The starting design is a helical minibinder of 93 residues that lays its second and third helices against Transglycosylase SLT domain-containing protein 7, from Burkholderiales. All structures and binding outcomes here are computational predictions, and none comes from an assay.

Target sequence: MNLRNTLGALSLLGAISLPASVLATPESGAPSAPVNSLKNIELPKRIPANCLDNAANRYKVPAMALLAILKTESGGRTGIVATNKNGSKDIGPAQLNTNSWAKYMVEKHNIPISSLRDNMCQALMAQAYALRWEWNTCITKRKKTDIWCAIAYYHSPTPKFQRIYVEKVWKHYNEIIRKGKF

Starting binder sequence: DKLFEKLIKDVKEYKKYSKKLSKLDPKSKKYKKLFKKREKVLIRIYQTALKIAEKYEVDFPMLTMNLFDMLTTDKNEKQLKELLKNVKEAFEN

On binder helix 2, E39, L42, I43, Y46 and Q47 meet the target between N136 and T145, where a helix runs into a loop. Binder D59 hydrogen bonds to target Y129, and helix 3 follows with F60, P61 and T64 along the target helix that carries R132, W133 and N136. Binder M62, M65, F68 and D69 cover the area around target R58 and K60. Each mutant is compared with the template, the best design so far, which at first is this one.

## Mutant 1: position 60

Changing F to S at position 60 is expected to reduce affinity greatly. Binder F60, at the start of helix 3, rests against target N136 and T140, whereas the serine mutant cannot be placed reliably on the target. The large ring probably supplies nonpolar bulk that a small hydroxyl side chain cannot replace.

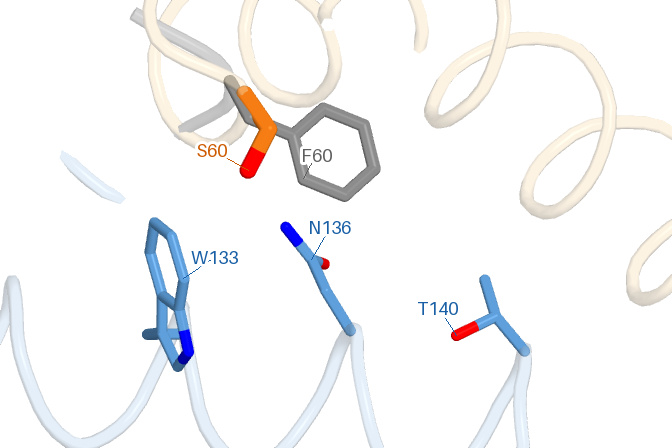
F to S at position 60, with the old side chain in gray, the new one in orange, and target W133, N136 and T140 in blue. Throughout, dashed lines are the polar contacts of just the one model drawn; the text goes by what most predictions agree on, which may be fewer bonds.

## Mutant 2: position 61

With P to V at position 61, the design is predicted to bind far better. Valine occupies the same site as proline, among target Y59, Y129, R132 and W133. As the binder shifts, its M65 reaches target R132 and its L42 leaves target T145. A branched nonpolar side chain may fit this aromatic pocket more closely, and valine also restores the backbone NH that proline lacks. This mutant becomes the template.

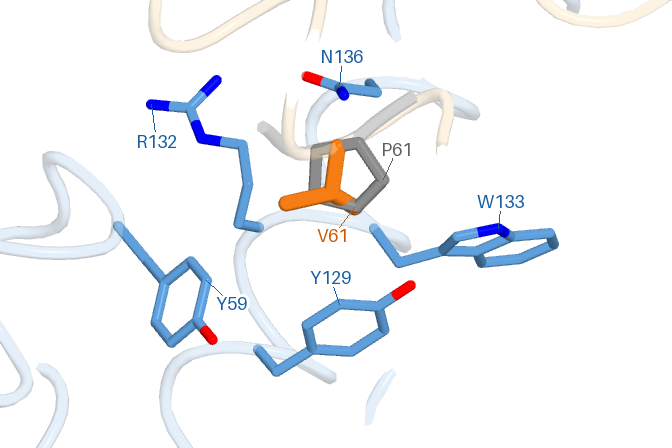
P to V at position 61, among target Y59, Y129, R132, W133 and N136.

## Mutant 3: position 64

Predicted affinity decreases sharply with T to H at position 64. In helix 3, threonine lies against target N136 and hydrogen bonds to it; with histidine, no dependable arrangement of the complex emerges. The rigid imidazole ring may be hard to accommodate so close to the target helix. The template keeps T64.

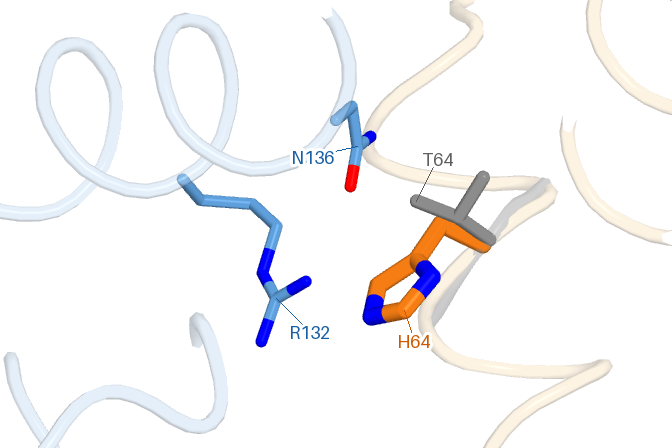
T to H at position 64 near target R132 and N136, with the mutant overlaid on the template's pose.

## Mutant 4: positions 50 and 68

Together, L to M at position 50 and F to R at position 68 are computed to be highly unfavorable. In helix 2, methionine touches target T140 just as leucine does. In helix 3, arginine keeps the contact with target K60 but brings its positive charge near target R132. Repulsion is a plausible cause, although the pair does not isolate it. Neither mutation is kept.

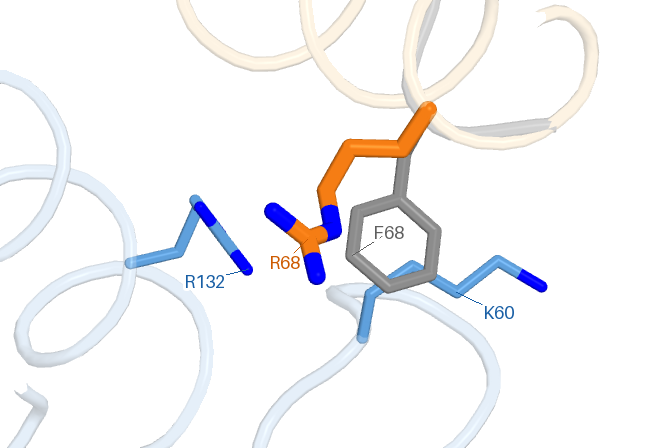
F to R at position 68 beside target K60 and R132, with the template overlaid on the new pose.

## Mutant 5: position 68

The mutation F to Q at position 68 is expected to enhance affinity. Glutamine stays against target K60 and, in a shifted pose, also meets target L23. A neutral, polar amide may suit the surroundings of a lysine better than a phenyl ring does, without adding positive charge as arginine would. Q68 joins V61 in the template.

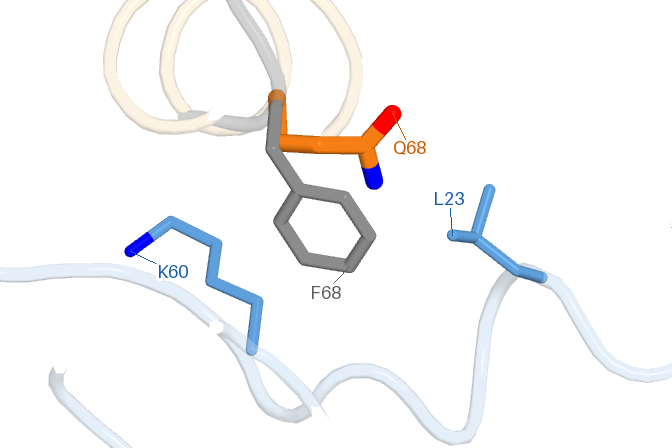
F to Q at position 68 near target L23 and K60, with the old binder overlaid on the new pose.

## Mutant 6: positions 62 and 65

Combining M to D at position 62 with M to A at position 65 increases predicted affinity. Both lie in helix 3. Binder position 62 trades contacts with target L10 and Y59 for a salt bridge to target R58. At position 65, methionine spans target Y59, K60 and R132, while alanine touches only Y59.

The binder resettles: its I43 gains target I139, its D69 lies against target K60, and its F60 loses target T140. Either the charge pair or the reduced bulk could be responsible, and both mutations pass into the template.

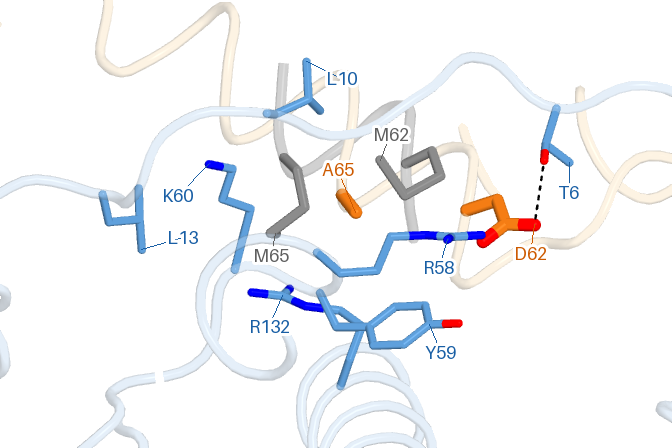
M to D at position 62 and M to A at position 65, with target residues including L10, R58, Y59, K60 and R132.

## Mutant 7: positions 66 and 69

Predicted affinity is essentially unchanged by N to T at position 66 with D to S at position 69, both in helix 3. Neither residue at 66 makes a lasting target contact. Serine at 69 gives up the salt bridge to target K60 and only grazes it. That charge pair may contribute little, as is common where water competes for the charges. The template stays the same.

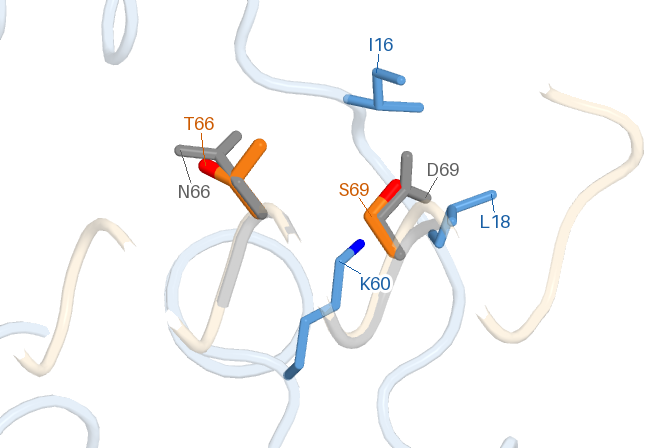
N to T at position 66 and D to S at position 69 near target I16, L18 and K60, with the template overlaid on the new pose.

## Mutant 8: position 65

A mutant carrying A to I at position 65 is predicted to bind worse. Isoleucine retains target Y59 and adds K60 and R132, much like the earlier methionine. Binder F60 regains target T140, while binder I43 loses target I139. These reversals suggest that bulk here changes how the binder seats, and alanine is also the better helix former. A65 remains, despite touching less of the target.

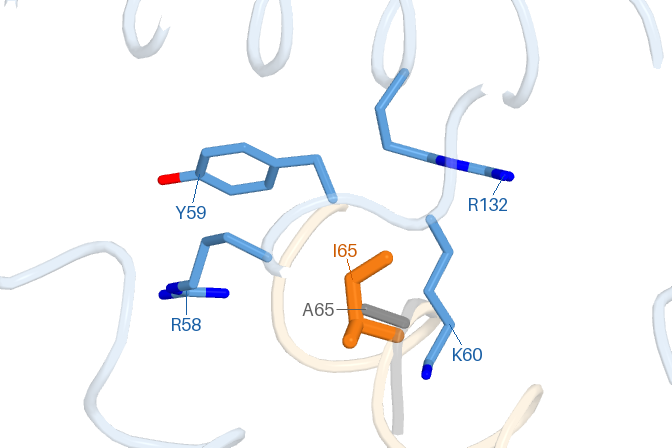
A to I at position 65 beside target R58, Y59, K60 and R132, with the template overlaid on the new pose.

## Mutant 9: position 72

Changing T to W at position 72 is computed to be neutral. Threonine, late in helix 3, has no consistent target partner, whereas tryptophan reaches target K60. Leaning on a flexible lysine at the rim of the interface seems to offer little, and the mutation is not adopted.

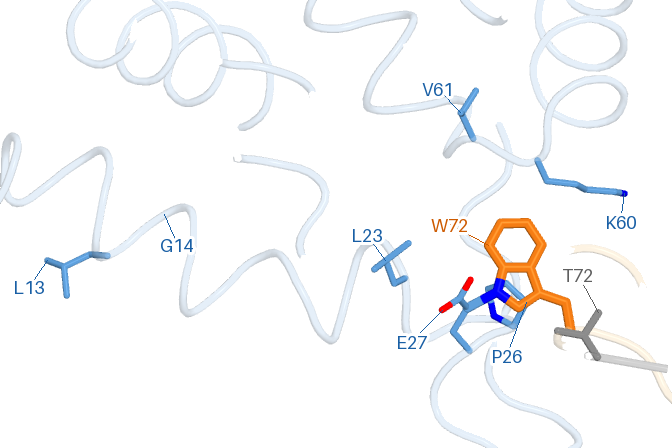
T to W at position 72, with target residues including L23, P26, K60 and V61.

## Mutant 10: position 67

With L to R at position 67, the design is far inferior by the score. Neither side chain holds a target contact, yet the binder takes a different pose. Direct contacts do not explain the loss. This helix 3 leucine may support the binder's own core, where a charge would be disruptive. The template retains L67.

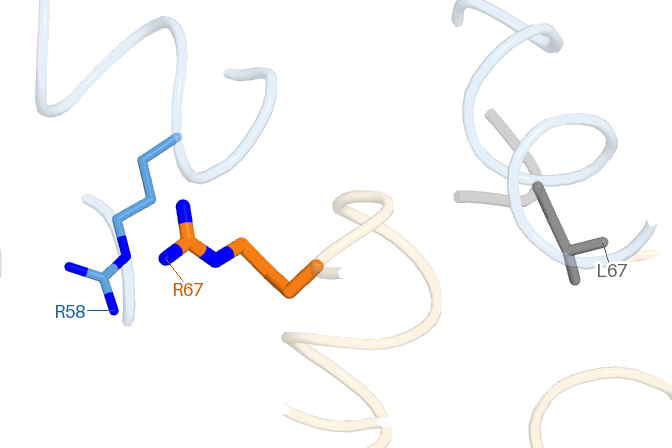
L to R at position 67 and target R58, with the template overlaid on the new pose.

## Mutant 11: positions 43 and 59

Pairing I to W at position 43 with D to S at position 59 is expected to reduce affinity substantially. In helix 2, isoleucine nestles among target I139, K143 and T145, but tryptophan keeps only K143. In the binder's loop, serine loses the hydrogen bond to target Y129 and merely brushes target M1 and Y129. Target T140 now lies against binder Y46 and F60 in place of Q47. Both mutations remove contacts, so either could be at fault, and both are dropped.

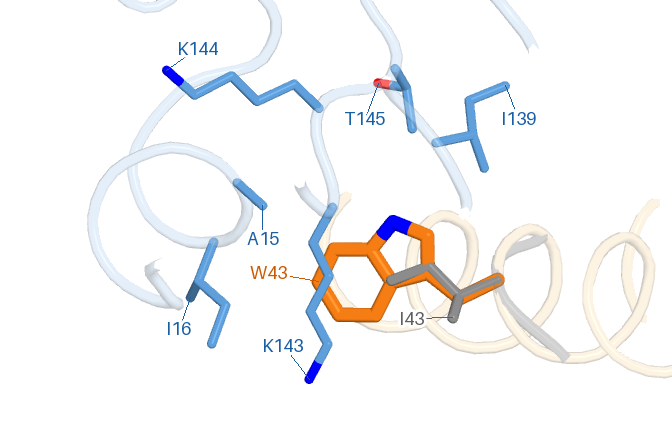
I to W at position 43 near target I139, K143, K144 and T145, with the template overlaid on the new pose.

## Mutant 12: positions 56 and 57

The mutant with Y to F at position 56 and E to K at position 57 is predicted to bind about as well as the template. These residues end helix 2 and begin the loop, with no persistent target contact before or after. That may be why losing a hydroxyl and reversing a charge are tolerated. Neither change is carried forward.

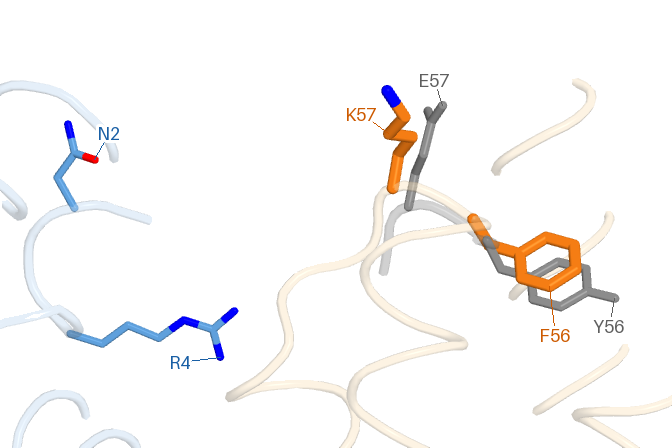
Y to F at position 56 and E to K at position 57, with target N2 and R4.

## Mutant 13: position 90

Predicted affinity holds steady with A to E at position 90. This site is on helix 4, away from the interface, and neither residue engages the target. The template is unchanged.

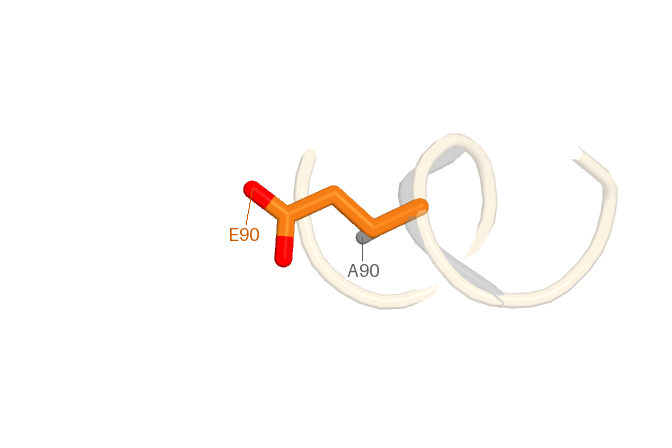
A to E at position 90, with the template overlaid on the new pose and no target residue close enough to draw.

## Mutant 14: positions 64 and 68

T to Q at position 64 and Q to V at position 68 together leave the design level by the score. Glutamine at 64 still touches target N136 but lacks threonine's hydrogen bond, and valine at 68 stays against target K60. Binder F60 gains target T140, while binder L42 loses target T145. The hydrogen bond may be dispensable, with flexible glutamine fitting where histidine does not, though the two mutations could also offset each other. Neither is kept.

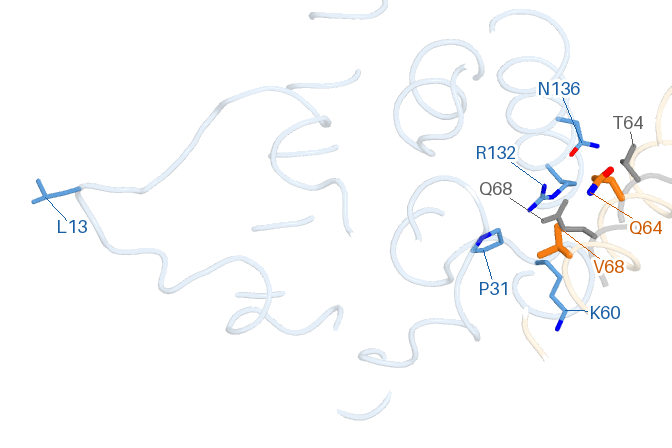
T to Q at position 64 and Q to V at position 68, with target residues including K60, R132 and N136.

## Mutant 15: position 50

The mutation L to D at position 50 is expected to leave affinity about the same. In the current template this helix 2 leucine has no regular target contact, and aspartate only skims target T140. The site appears peripheral enough to accept a charge. L50 stays.

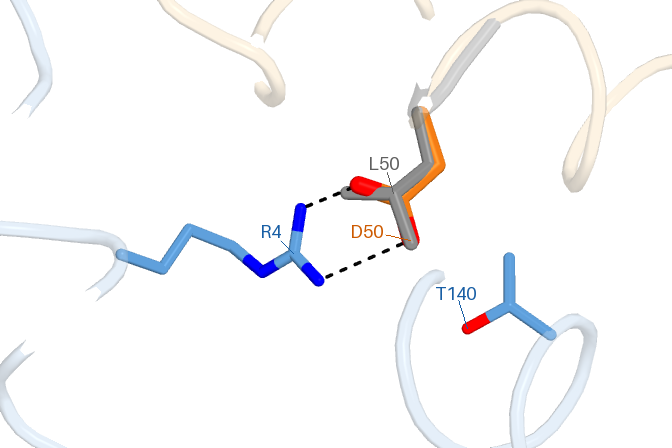
L to D at position 50 near target R4 and T140, with the template overlaid on the new pose.

## Mutant 16: position 62

Changing D to P at position 62 is computed to be neither favorable nor unfavorable. The salt bridge to target R58 disappears, proline finds no stable partner, and binder F60 regains target T140. Proline is often tolerated in a helix's first turn. The result suggests that the bridge is not essential and, with mutant 8, hints that the smaller residue at 65 matters more in mutant 6. The template keeps D62.

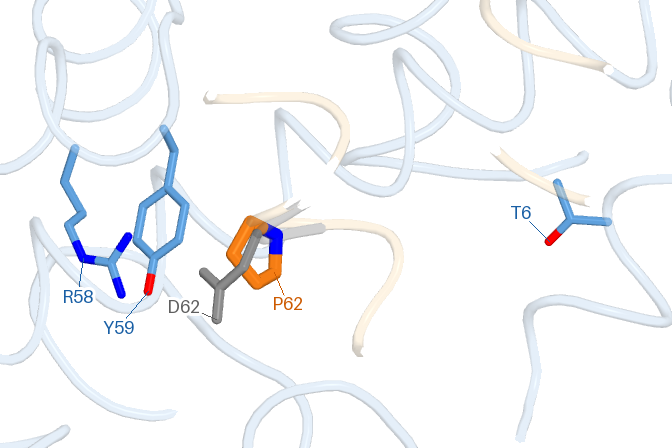
D to P at position 62, beside target T6, R58 and Y59.

## Mutant 17: positions 57 and 83

Predicted affinity decreases with E to D at position 57 plus L to A at position 83. Neither the loop site nor the helix 4 site keeps a target contact in either design, so the contacts offer no explanation. Trimming L83 might loosen the binder's fold, but its effect is not isolated. Both mutations are discarded.

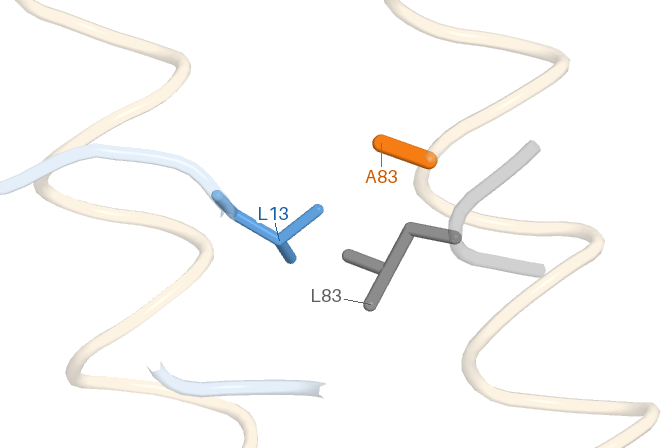
L to A at position 83 and target L13, with the template overlaid on the new pose.

## The final design

The best design is mutant 6, which is predicted to bind far better than the start and has a confidently modelled interface. It carries P to V at position 61, M to D at position 62, M to A at position 65 and F to Q at position 68.

Final binder sequence: DKLFEKLIKDVKEYKKYSKKLSKLDPKSKKYKKLFKKREKVLIRIYQTALKIAEKYEVDFVDLTANLQDMLTTDKNEKQLKELLKNVKEAFEN

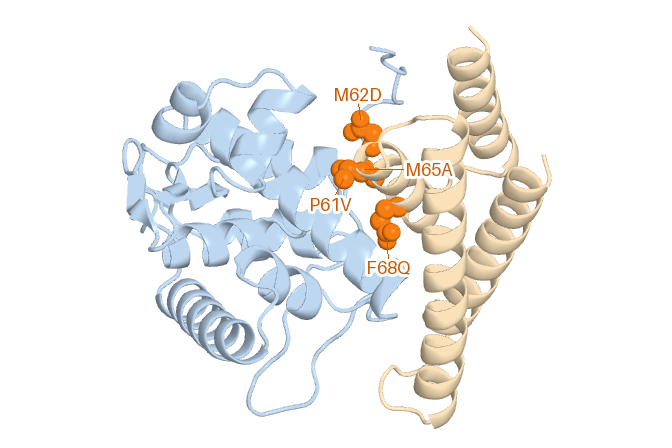
The whole final complex, with the target in pale blue, the binder in pale orange and the side chains that differ from the start as orange spheres.

## What this target wants

The predictions favor a compact, branched nonpolar residue, valine, at binder position 61, in the pocket formed by target Y59, Y129, R132 and W133. Around it they favor the bulky F60 and modest T64 against target N136, a small A65 against target Y59, and a neutral Q68 beside target K60. The best design also keeps D59 hydrogen bonded to target Y129, and holds the target stretch from N136 to T145 with nonpolar L42 and I43, aromatic Y46, and hydrogen bonds from E39 and Q47. The salt bridges to target R58 and K60 each appear optional.

The predictions argue against serine at binder position 60, histidine at 64, added bulk at 65 and arginine at 67. On the less certain evidence of paired mutations, they also disfavor a positive charge at 68 near target R132, tryptophan at 43 with serine at 59, and aspartate at 57 with alanine at 83.